# Antibody variants against the NF-κB p105 death domain

The target is the death domain of NF-κB p105: QGDMKQLAEDVKLQLYKLLEIPDPDKNWATLAQKLGLGILNNAFRLSPAPSKTLMDNYEVSGGTVRELVEALRQMGYTEAIEVIQAAS

The starting antibody Fv, numbered sequentially along each chain, is: VH: QVQLVESGGGVVQPGRSLRLSCAASGFTFSDYAMYWVRQAPGKGLEWVAVILWDGSQKYHADSVKGRFTISRDNSKITLYLQMNSLRTEDTAVYYCARNNAGSDAFDIWGQGTLVTVSS VL: DIVMTQSPLSLTVTPGEPASISCRSSQSLLHYNGDNYLDWYLQKPGQSPQVLISWGTDRASGVPDRFSGSGSGTDFTLKISRVEAEDVGVYYCMQALKRPYTFGPGTKVDIR

A model of the two together, with the target as the first chain:
């Protein structure tokens, strides 16, 4: 329930797309900051797929879906939260 | 090879309509937000509109809001700009552009199509 | 709207010498995520624009290292360490912090 492996791959792909829109308040760099991974943003930026790289790093670090949703809530990113919750 | 090609420009009278197309190739079109940017002759660049990958959200500059509509057809791999109630100040080269994945920069631009609005 | 200004508006440089272009915004472009939302573009004669720098400092793929960006907040600089003939064109800064996205007026760079 809290494990990132529980998110379906199509949900993750939708999240990557939502995090790469042209809105600084709702992008991967801001999500990384909210998840405590902001110090890695320069490395994520160099990746061909920054959102996927962020999310993979978060998952490997033991990040939970609950913490992800709370970070998205702090960003005001209702559309991203709905994608996660609709799949549950 | 990643490519964007605009078409549909031409000379029209004020008050008329025109539809621009932007054909994409060499990348997964449905993964990217797309933009229109214009440049009046001898002038700088002006952002016109943005559309998200699935067409769910669209935003237009105030100068064109209510007259221009950005749209996309992912099955035809094409971006559109419907331009109604054209004015002489809409005269410009119109570029389509792709959002850089993970940033707000425009990393791929088309060659542009010229729209001239004159009586 | 965030107003963008550039100086100088025109610059003539001897090939091999440096060039420096200033860009200023009416509001800070520094987001609380730590990034500056300032991009630089070059439009060569007869061509469409191409991105040079993202986030004030990050060179886009394929851009030579003689181009560098610096600055934060409201003041940004693009430097070309040694100008080459292929660098001729108009340089634009653009803010991507808030819609409507706005460009500076451009700086035309020519060679002597």
């Amino acid at each position: 329930q809290g494990d990132m492996k529980q998110l379906a791959e199509d949900v993750k792909l939708q999240l990557y797309k939502l995090l790469e829109i042209p809105d600084p308040d709702k992008n991967w760099a801001t999500l990384a900051q909210k998840l405590g991974l902001g110090i890695l943003n320069n490395a994520f930026r160099l990746s061909p797929a920054p959102s996927k790289t962020l999310m993979d790093n978060y998952e490997v670090s033991g990040g939970t879906v609950r913490e992800l949703v709370e970070a998205l809530r702090q960003m005001g990113y209702t559309e991203a939260i709905e994608v996660i919750q609709a799949a549950s | 090879q990643v490519q964007l090609v605009e078409s549909g420009g031409g000379v029209v009278q004020p008050g008329r309509s025109l539809r621009l197309s932007c054909a994409a190739s060499g990348f997964t079109f449905s993964d990217y937000a797309m933009y229109w940017v214009r440049q009046a002759p001898g002038k700088g660049l002006e952002w016109v509109a943005v559309i998200l990958w699935d067409g769910s959200q669209k935003y237009h500059a105030d100068s064109v809001k209510g007259r221009f509509t950005i749209s996309r057809d992912n099955s035809k791999i094409t971006l559109y700009l419907q331009m109604n109630s054209l004015r002489t100040e809409d005269t410009a080269v119109y570029y389509c552009a792709r959002n850089n994945a993970g940033s707000d920069a425009f990393d791929i631009w088309g060659q542009g199509t010229l729209v001239t609005v004159s009586s | 709207d965030i107003v963008m200004t550039q100086s100088p508006l025109s610059l003539t440089v001897t090939p091999g010498e440096p060039a420096s272009i200033s860009c200023r915004s009416s509001q800070s472009l520094l987001h609380y995520n730590g990034d500056n939302y300032l991009d630089w573009y070059l439009q060569k004669p007869g061509q469409s624009p191409q991105v040079l720098i993202s986030w004030g400092t990050d060179r886009a793929s394929g851009v030579p290292d003689r181009f560098s960006g610096s600055g934060s907040g409201t003041d940004f600089t693009l430097k070309i360490s040694r100008v080459e003939a292929e660098d001729v064109g108009v340089y634009y800064c653009m803010q991507a912090l808030k819609r409507p996205y706005t460009f500076g007026p451009g700086t035309k760079v020519d060679i002597r």

Every structure and outcome here comes from computation, and none from a binding measurement.

## 1. Heavy-chain Gly102→Phe

Heavy-chain Gly102, in CDR-H3, makes a backbone hydrogen bond to target Trp28. What does phenylalanine do here?

The substitution is predicted to be harmless but no help, so the starting design remains the template. The ring rests on target Pro48 and Pro50, and heavy-chain Leu52 reaches target Pro22. However, the hydrogen bond disappears and heavy-chain Trp53 loses target Ile21, so gains and losses may cancel.

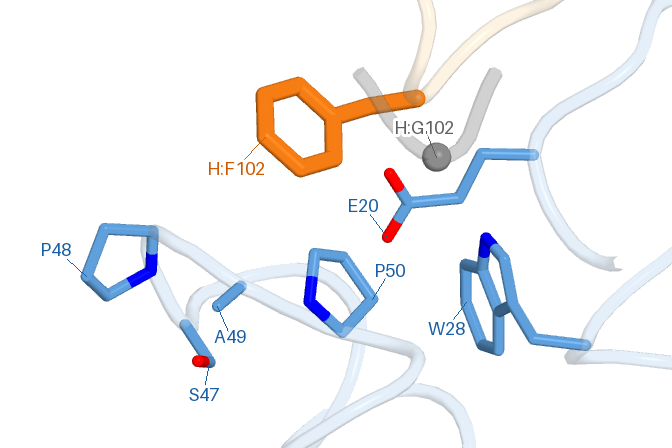
Heavy-chain Gly102→Phe near target Trp28, Pro48 and Pro50, with the old residue gray, the new one orange and the target blue. The close-ups each come from a single predicted structure, whose polar contacts are dashed; a bond that most other predictions lack is treated as absent in the text.

## 2. Light-chain Trp55→Glu and Asp58→Gln

In CDR-L2, light-chain Trp55 lies against target Arg45, which light-chain Asp58 only grazes. How do glutamate and glutamine compare?

This variant comes out far behind in the prediction, with no reliable placement on the target. Glutamate could in principle pair with arginine, but may be a poor replacement for a broad aromatic face. Neither substitution is tested alone.

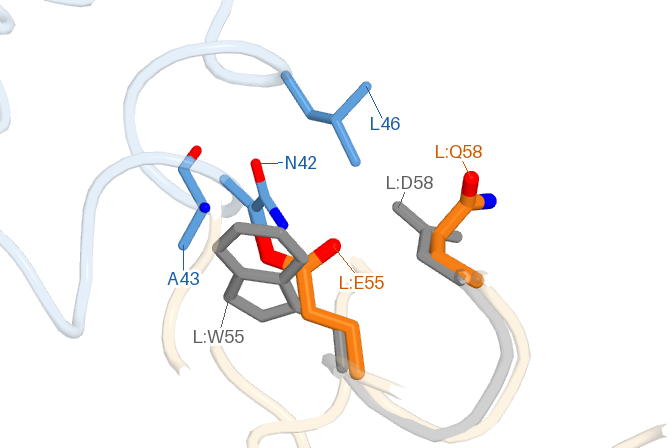
Light-chain Trp55→Glu and Asp58→Gln with target Asn42, Ala43 and Leu46.

## 3. Heavy-chain Gly102→Arg and light-chain Asp58→His

Heavy-chain Gly102 bonds through its backbone to target Trp28, and light-chain Asp58 brushes target Arg45. What follows from arginine and histidine?

The pair is expected to hurt greatly, and the modelled complex becomes uncertain. Adding positive charge while removing an acid near target Arg45 could be unfavorable, though the two effects cannot be separated.

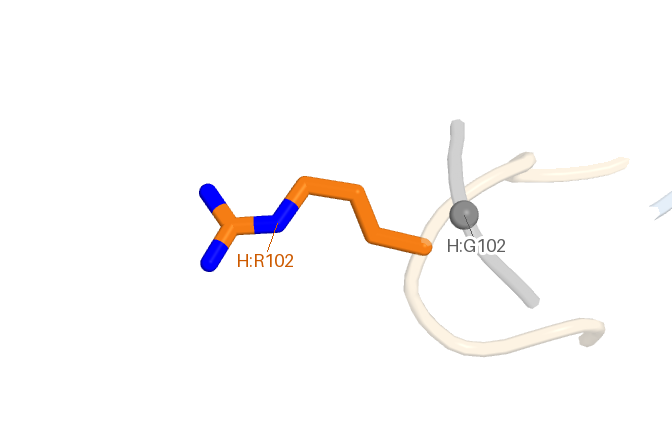
A close view of heavy-chain Gly102→Arg.

## 4. Light-chain Trp55→Tyr and Thr57→Ser

Light-chain Trp55 contacts target Arg45, while light-chain Thr57 has no consistent partner. What if both shrink?

Together they are predicted to be helpful, and this variant becomes the template. Tyr55 keeps an aromatic face against the arginine, Ser57 still lacks a partner, and heavy-chain Leu52 gains target Pro22. The smaller ring may let the antibody settle better, but neither substitution can take sole credit.

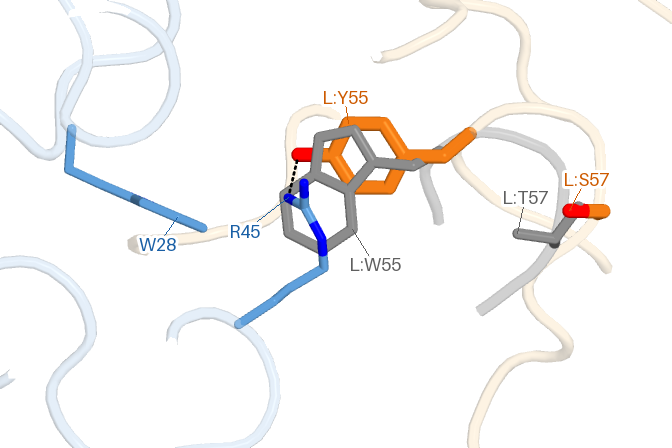
Light-chain Trp55→Tyr and Thr57→Ser with target Trp28 and Arg45.

## 5. Light-chain Asp35→Tyr

Light-chain Asp35, in CDR-L1, forms a salt bridge with target Arg45. How does an uncharged ring fare?

It comes out about level in the prediction, and the template stays. Tyrosine touches target Ala29 and Asn41, and hydrogen-bonds to target Asn42 and the Asn41 backbone. Light-chain Asp58 takes over the Arg45 salt bridge, but heavy-chain Asp31 loses its bridge to target Lys17, perhaps offsetting the gains.

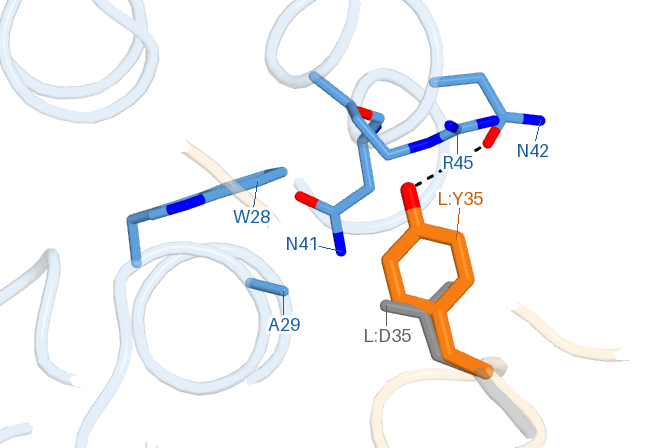
Light-chain Asp35→Tyr with target Ala29, Asn41, Asn42 and Arg45.

## 6. Heavy-chain Trp53→Phe and light-chain Ser57→Thr

Heavy-chain Trp53, in CDR-H2, covers target Lys17, Leu18 and Ile21, while light-chain Ser57 makes no lasting contact. What happens with a smaller ring and the threonine restored?

The combination is predicted to be very harmful, leaving no dependable binding geometry. Phenylalanine may cover too little of this largely nonpolar patch, although a contribution from threonine cannot be excluded.

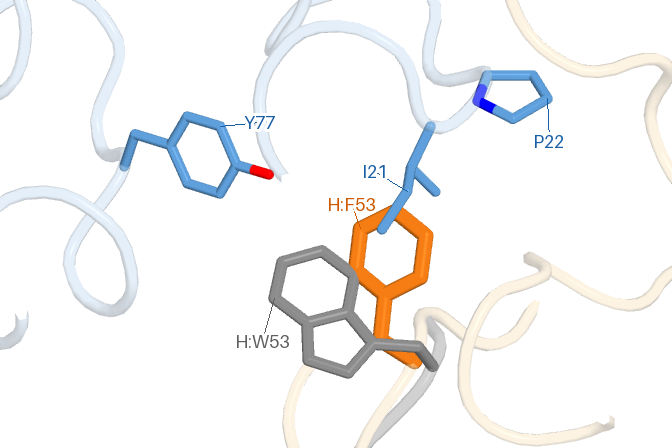
Heavy-chain Trp53→Phe with target Ile21, Pro22 and Tyr77.

## 7. Light-chain Asn33→Val and Ser57→Thr

Light-chain Asn33, in CDR-L1, sits against target Ala29 and Thr30 and hydrogen-bonds to the latter. What if it becomes valine while the noncontacting light-chain Ser57 becomes threonine?

These substitutions are expected to hurt badly, and the antibody cannot be placed with confidence. Valine's side chain cannot hydrogen-bond, which is a plausible cause. Yet this variant shares Ser57→Thr with the previous one, so blame remains uncertain.

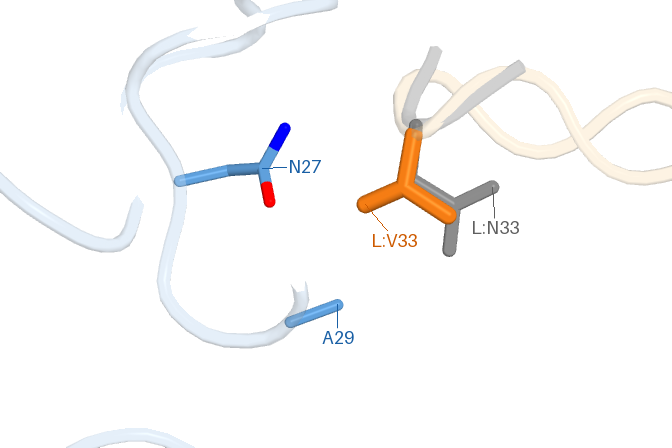
Light-chain Asn33→Val with target Asn27 and Ala29.

## 8. Light-chain Leu97→Ser

Light-chain Leu97, in CDR-L3, leans on target Pro24. What does a small polar side chain change?

Serine comes out far behind in the prediction, with no trustworthy arrangement to inspect. It probably removes nonpolar bulk that either meets the proline or supports the surrounding antibody loops.

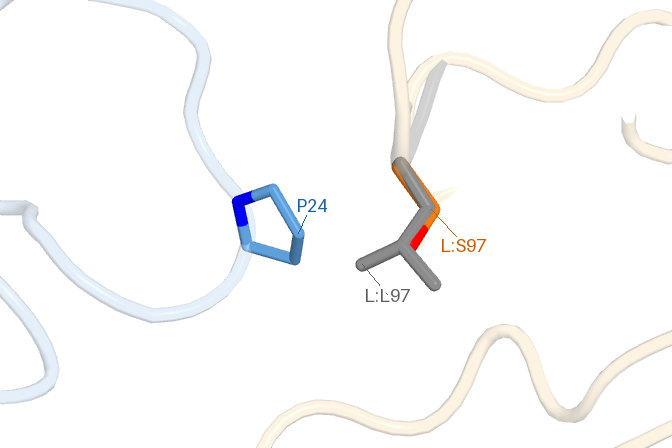
Light-chain Leu97→Ser with target Pro24.

## 9. Light-chain Asp35→Met

In the template, light-chain Asp35 still pairs with target Arg45. How does flexible, nonpolar methionine compare?

It is predicted to be very helpful and enters the template. Met35 lies against target Trp28 and Arg45, light-chain Asp58 takes up the salt bridge, and heavy-chain Ala101 gains a backbone hydrogen bond to target Trp28. Light-chain Tyr32 and Leu97 lose their respective contacts with target Thr30 and Pro24.

Tyrosine also shifted the salt bridge, so that shift alone seems insufficient. Methionine may do better because it adds packing without costing the bridge to target Lys17.

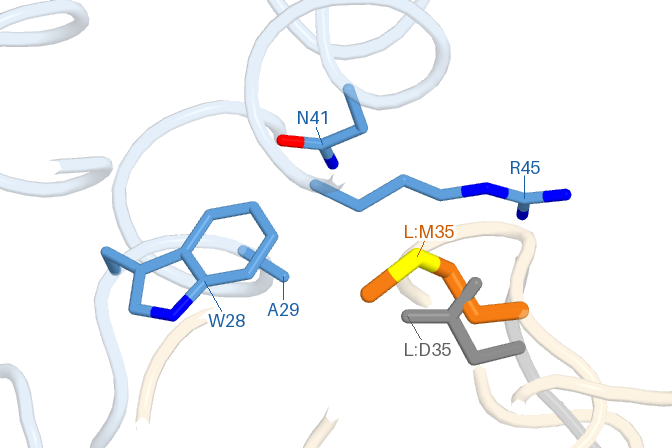
Light-chain Asp35→Met with target Trp28, Ala29, Asn41 and Arg45.

## 10. Heavy-chain Asn99→Trp

Heavy-chain Asn99, in CDR-H3, only just reaches target Glu20 and Pro22. What does a much larger side chain do?

Tryptophan is expected to hurt and is not kept. It meets target Pro22, and some contacts form elsewhere, but heavy-chain Leu52 loses target Ile21 and light-chain Met35 loses target Trp28. The bulky double ring may push the interface out of register.

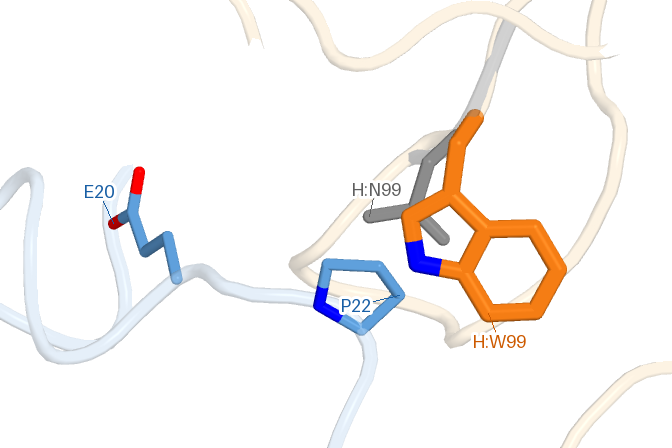
Heavy-chain Asn99→Trp with target Glu20 and Pro22.

## 11. Heavy-chain Asn99→His

What if the same asparagine, at the edge of target Glu20 and Pro22, becomes histidine?

This variant comes out ahead in the prediction and becomes the template. His99 nestles against target Ile21 and Pro22 with no losses elsewhere. Its single ring seems large enough to fill the space without the crowding suspected for tryptophan.

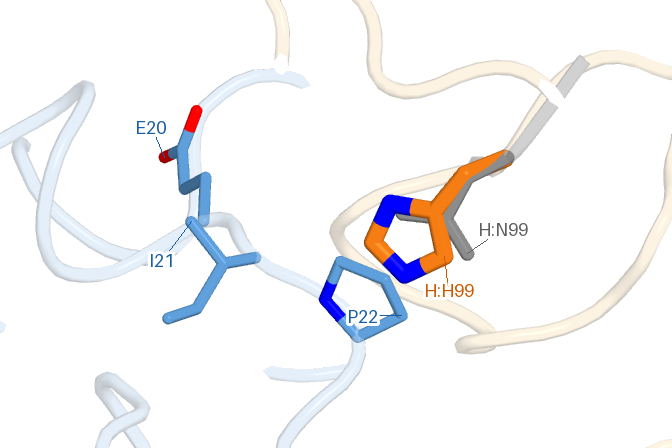
Heavy-chain Asn99→His with target Glu20, Ile21 and Pro22.

## 12. Light-chain Tyr101→Met

Light-chain Tyr101, in CDR-L3, hydrogen-bonds to the backbone of target Pro22. What is the effect of methionine?

The substitution is predicted to be slightly harmful, so tyrosine stays. Methionine finds no stable contact and heavy-chain His99 loses target Ile21. A new backbone hydrogen bond from heavy-chain Ser30 to target Lys17 may partly compensate for the missing hydroxyl.

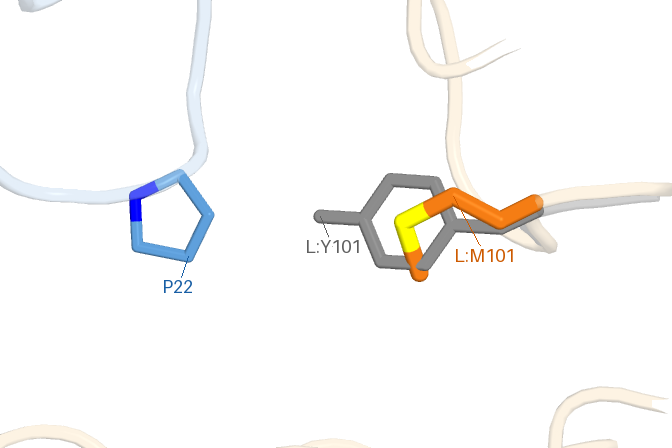
Light-chain Tyr101→Met with target Pro22.

## 13. Light-chain Asp58→Glu

Light-chain Asp58 now holds the salt bridge to target Arg45. Does the length of the acid matter?

Glutamate is expected neither to help nor to hurt, and the template keeps aspartate. The bridge survives and a contact with target Leu46 appears, suggesting that either length delivers the charge adequately.

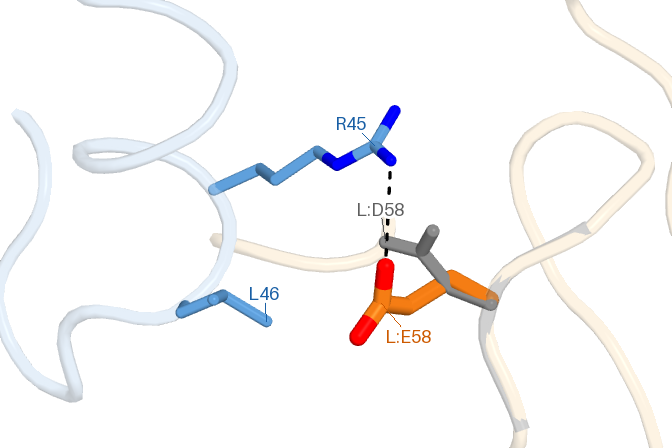
Light-chain Asp58→Glu with target Arg45 and Leu46.

## 14. Heavy-chain Ser30→Tyr

Heavy-chain Ser30, in CDR-H1, skims target Lys17. What comes of placing tyrosine there?

The variant comes out roughly even in the prediction and is not carried forward. The ring rests against the lysine, perhaps adding little because heavy-chain Asp31 and Trp53 already engage it.

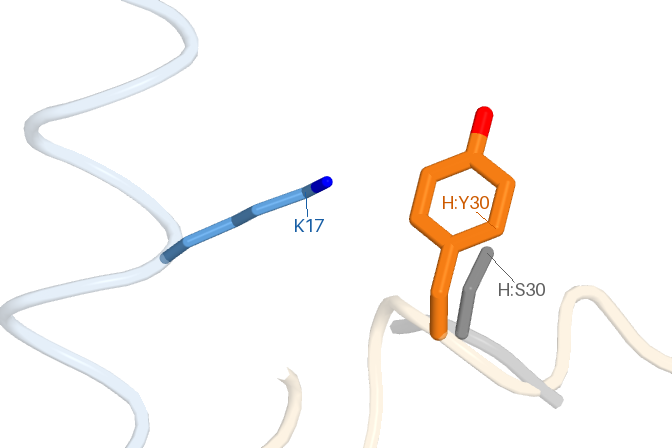
Heavy-chain Ser30→Tyr with target Lys17.

## The design and its target

Variant 11 is the best overall and comes out far ahead of the start in the prediction. It carries heavy-chain Asn99→His with light-chain Asp35→Met, Trp55→Tyr and Thr57→Ser.

Its sequence is: VH: QVQLVESGGGVVQPGRSLRLSCAASGFTFSDYAMYWVRQAPGKGLEWVAVILWDGSQKYHADSVKGRFTISRDNSKITLYLQMNSLRTEDTAVYYCARHNAGSDAFDIWGQGTLVTVSS VL: DIVMTQSPLSLTVTPGEPASISCRSSQSLLHYNGMNYLDWYLQKPGQSPQVLISYGSDRASGVPDRFSGSGSGTDFTLKISRVEAEDVGVYYCMQALKRPYTFGPGTKVDIR

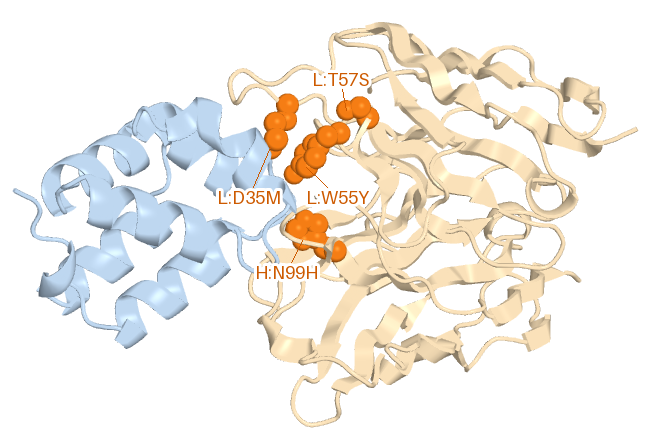
The whole final complex, with the target pale blue, the binder pale orange and the side chains that differ from the start as orange spheres.

The predictions favor snug packing around target Ile21 and Pro22, supplied by heavy-chain Ala33, Tyr35, Leu52 and a modest ring at His99, with light-chain Tyr101 bonding to the proline's backbone. Alongside, the large aromatic heavy-chain Trp53 covers target Lys17, Leu18 and Ile21, while heavy-chain Asp31 pairs with the lysine.

From target Pro24 to Thr30, they favor side chains that both pack and hydrogen-bond, as light-chain His31, Asn33 and Tyr37 do. Around target Arg45, the preferred light-chain arrangement is a flexible nonpolar residue at 35, an aromatic at 55 and either acid at 58.

The predictions argue against tryptophan at heavy-chain 99, serine at light-chain 97 and, mildly, methionine at light-chain 101. Paired substitutions suggest, less certainly, avoiding a smaller ring at heavy-chain 53, arginine at heavy-chain 102, valine at light-chain 33, and removal of the ring and acid at light-chain 55 and 58. Added contacts alone are not enough, as the rings tried at heavy-chain 30 and 102 and light-chain 35 all touch more of the target with no predicted gain.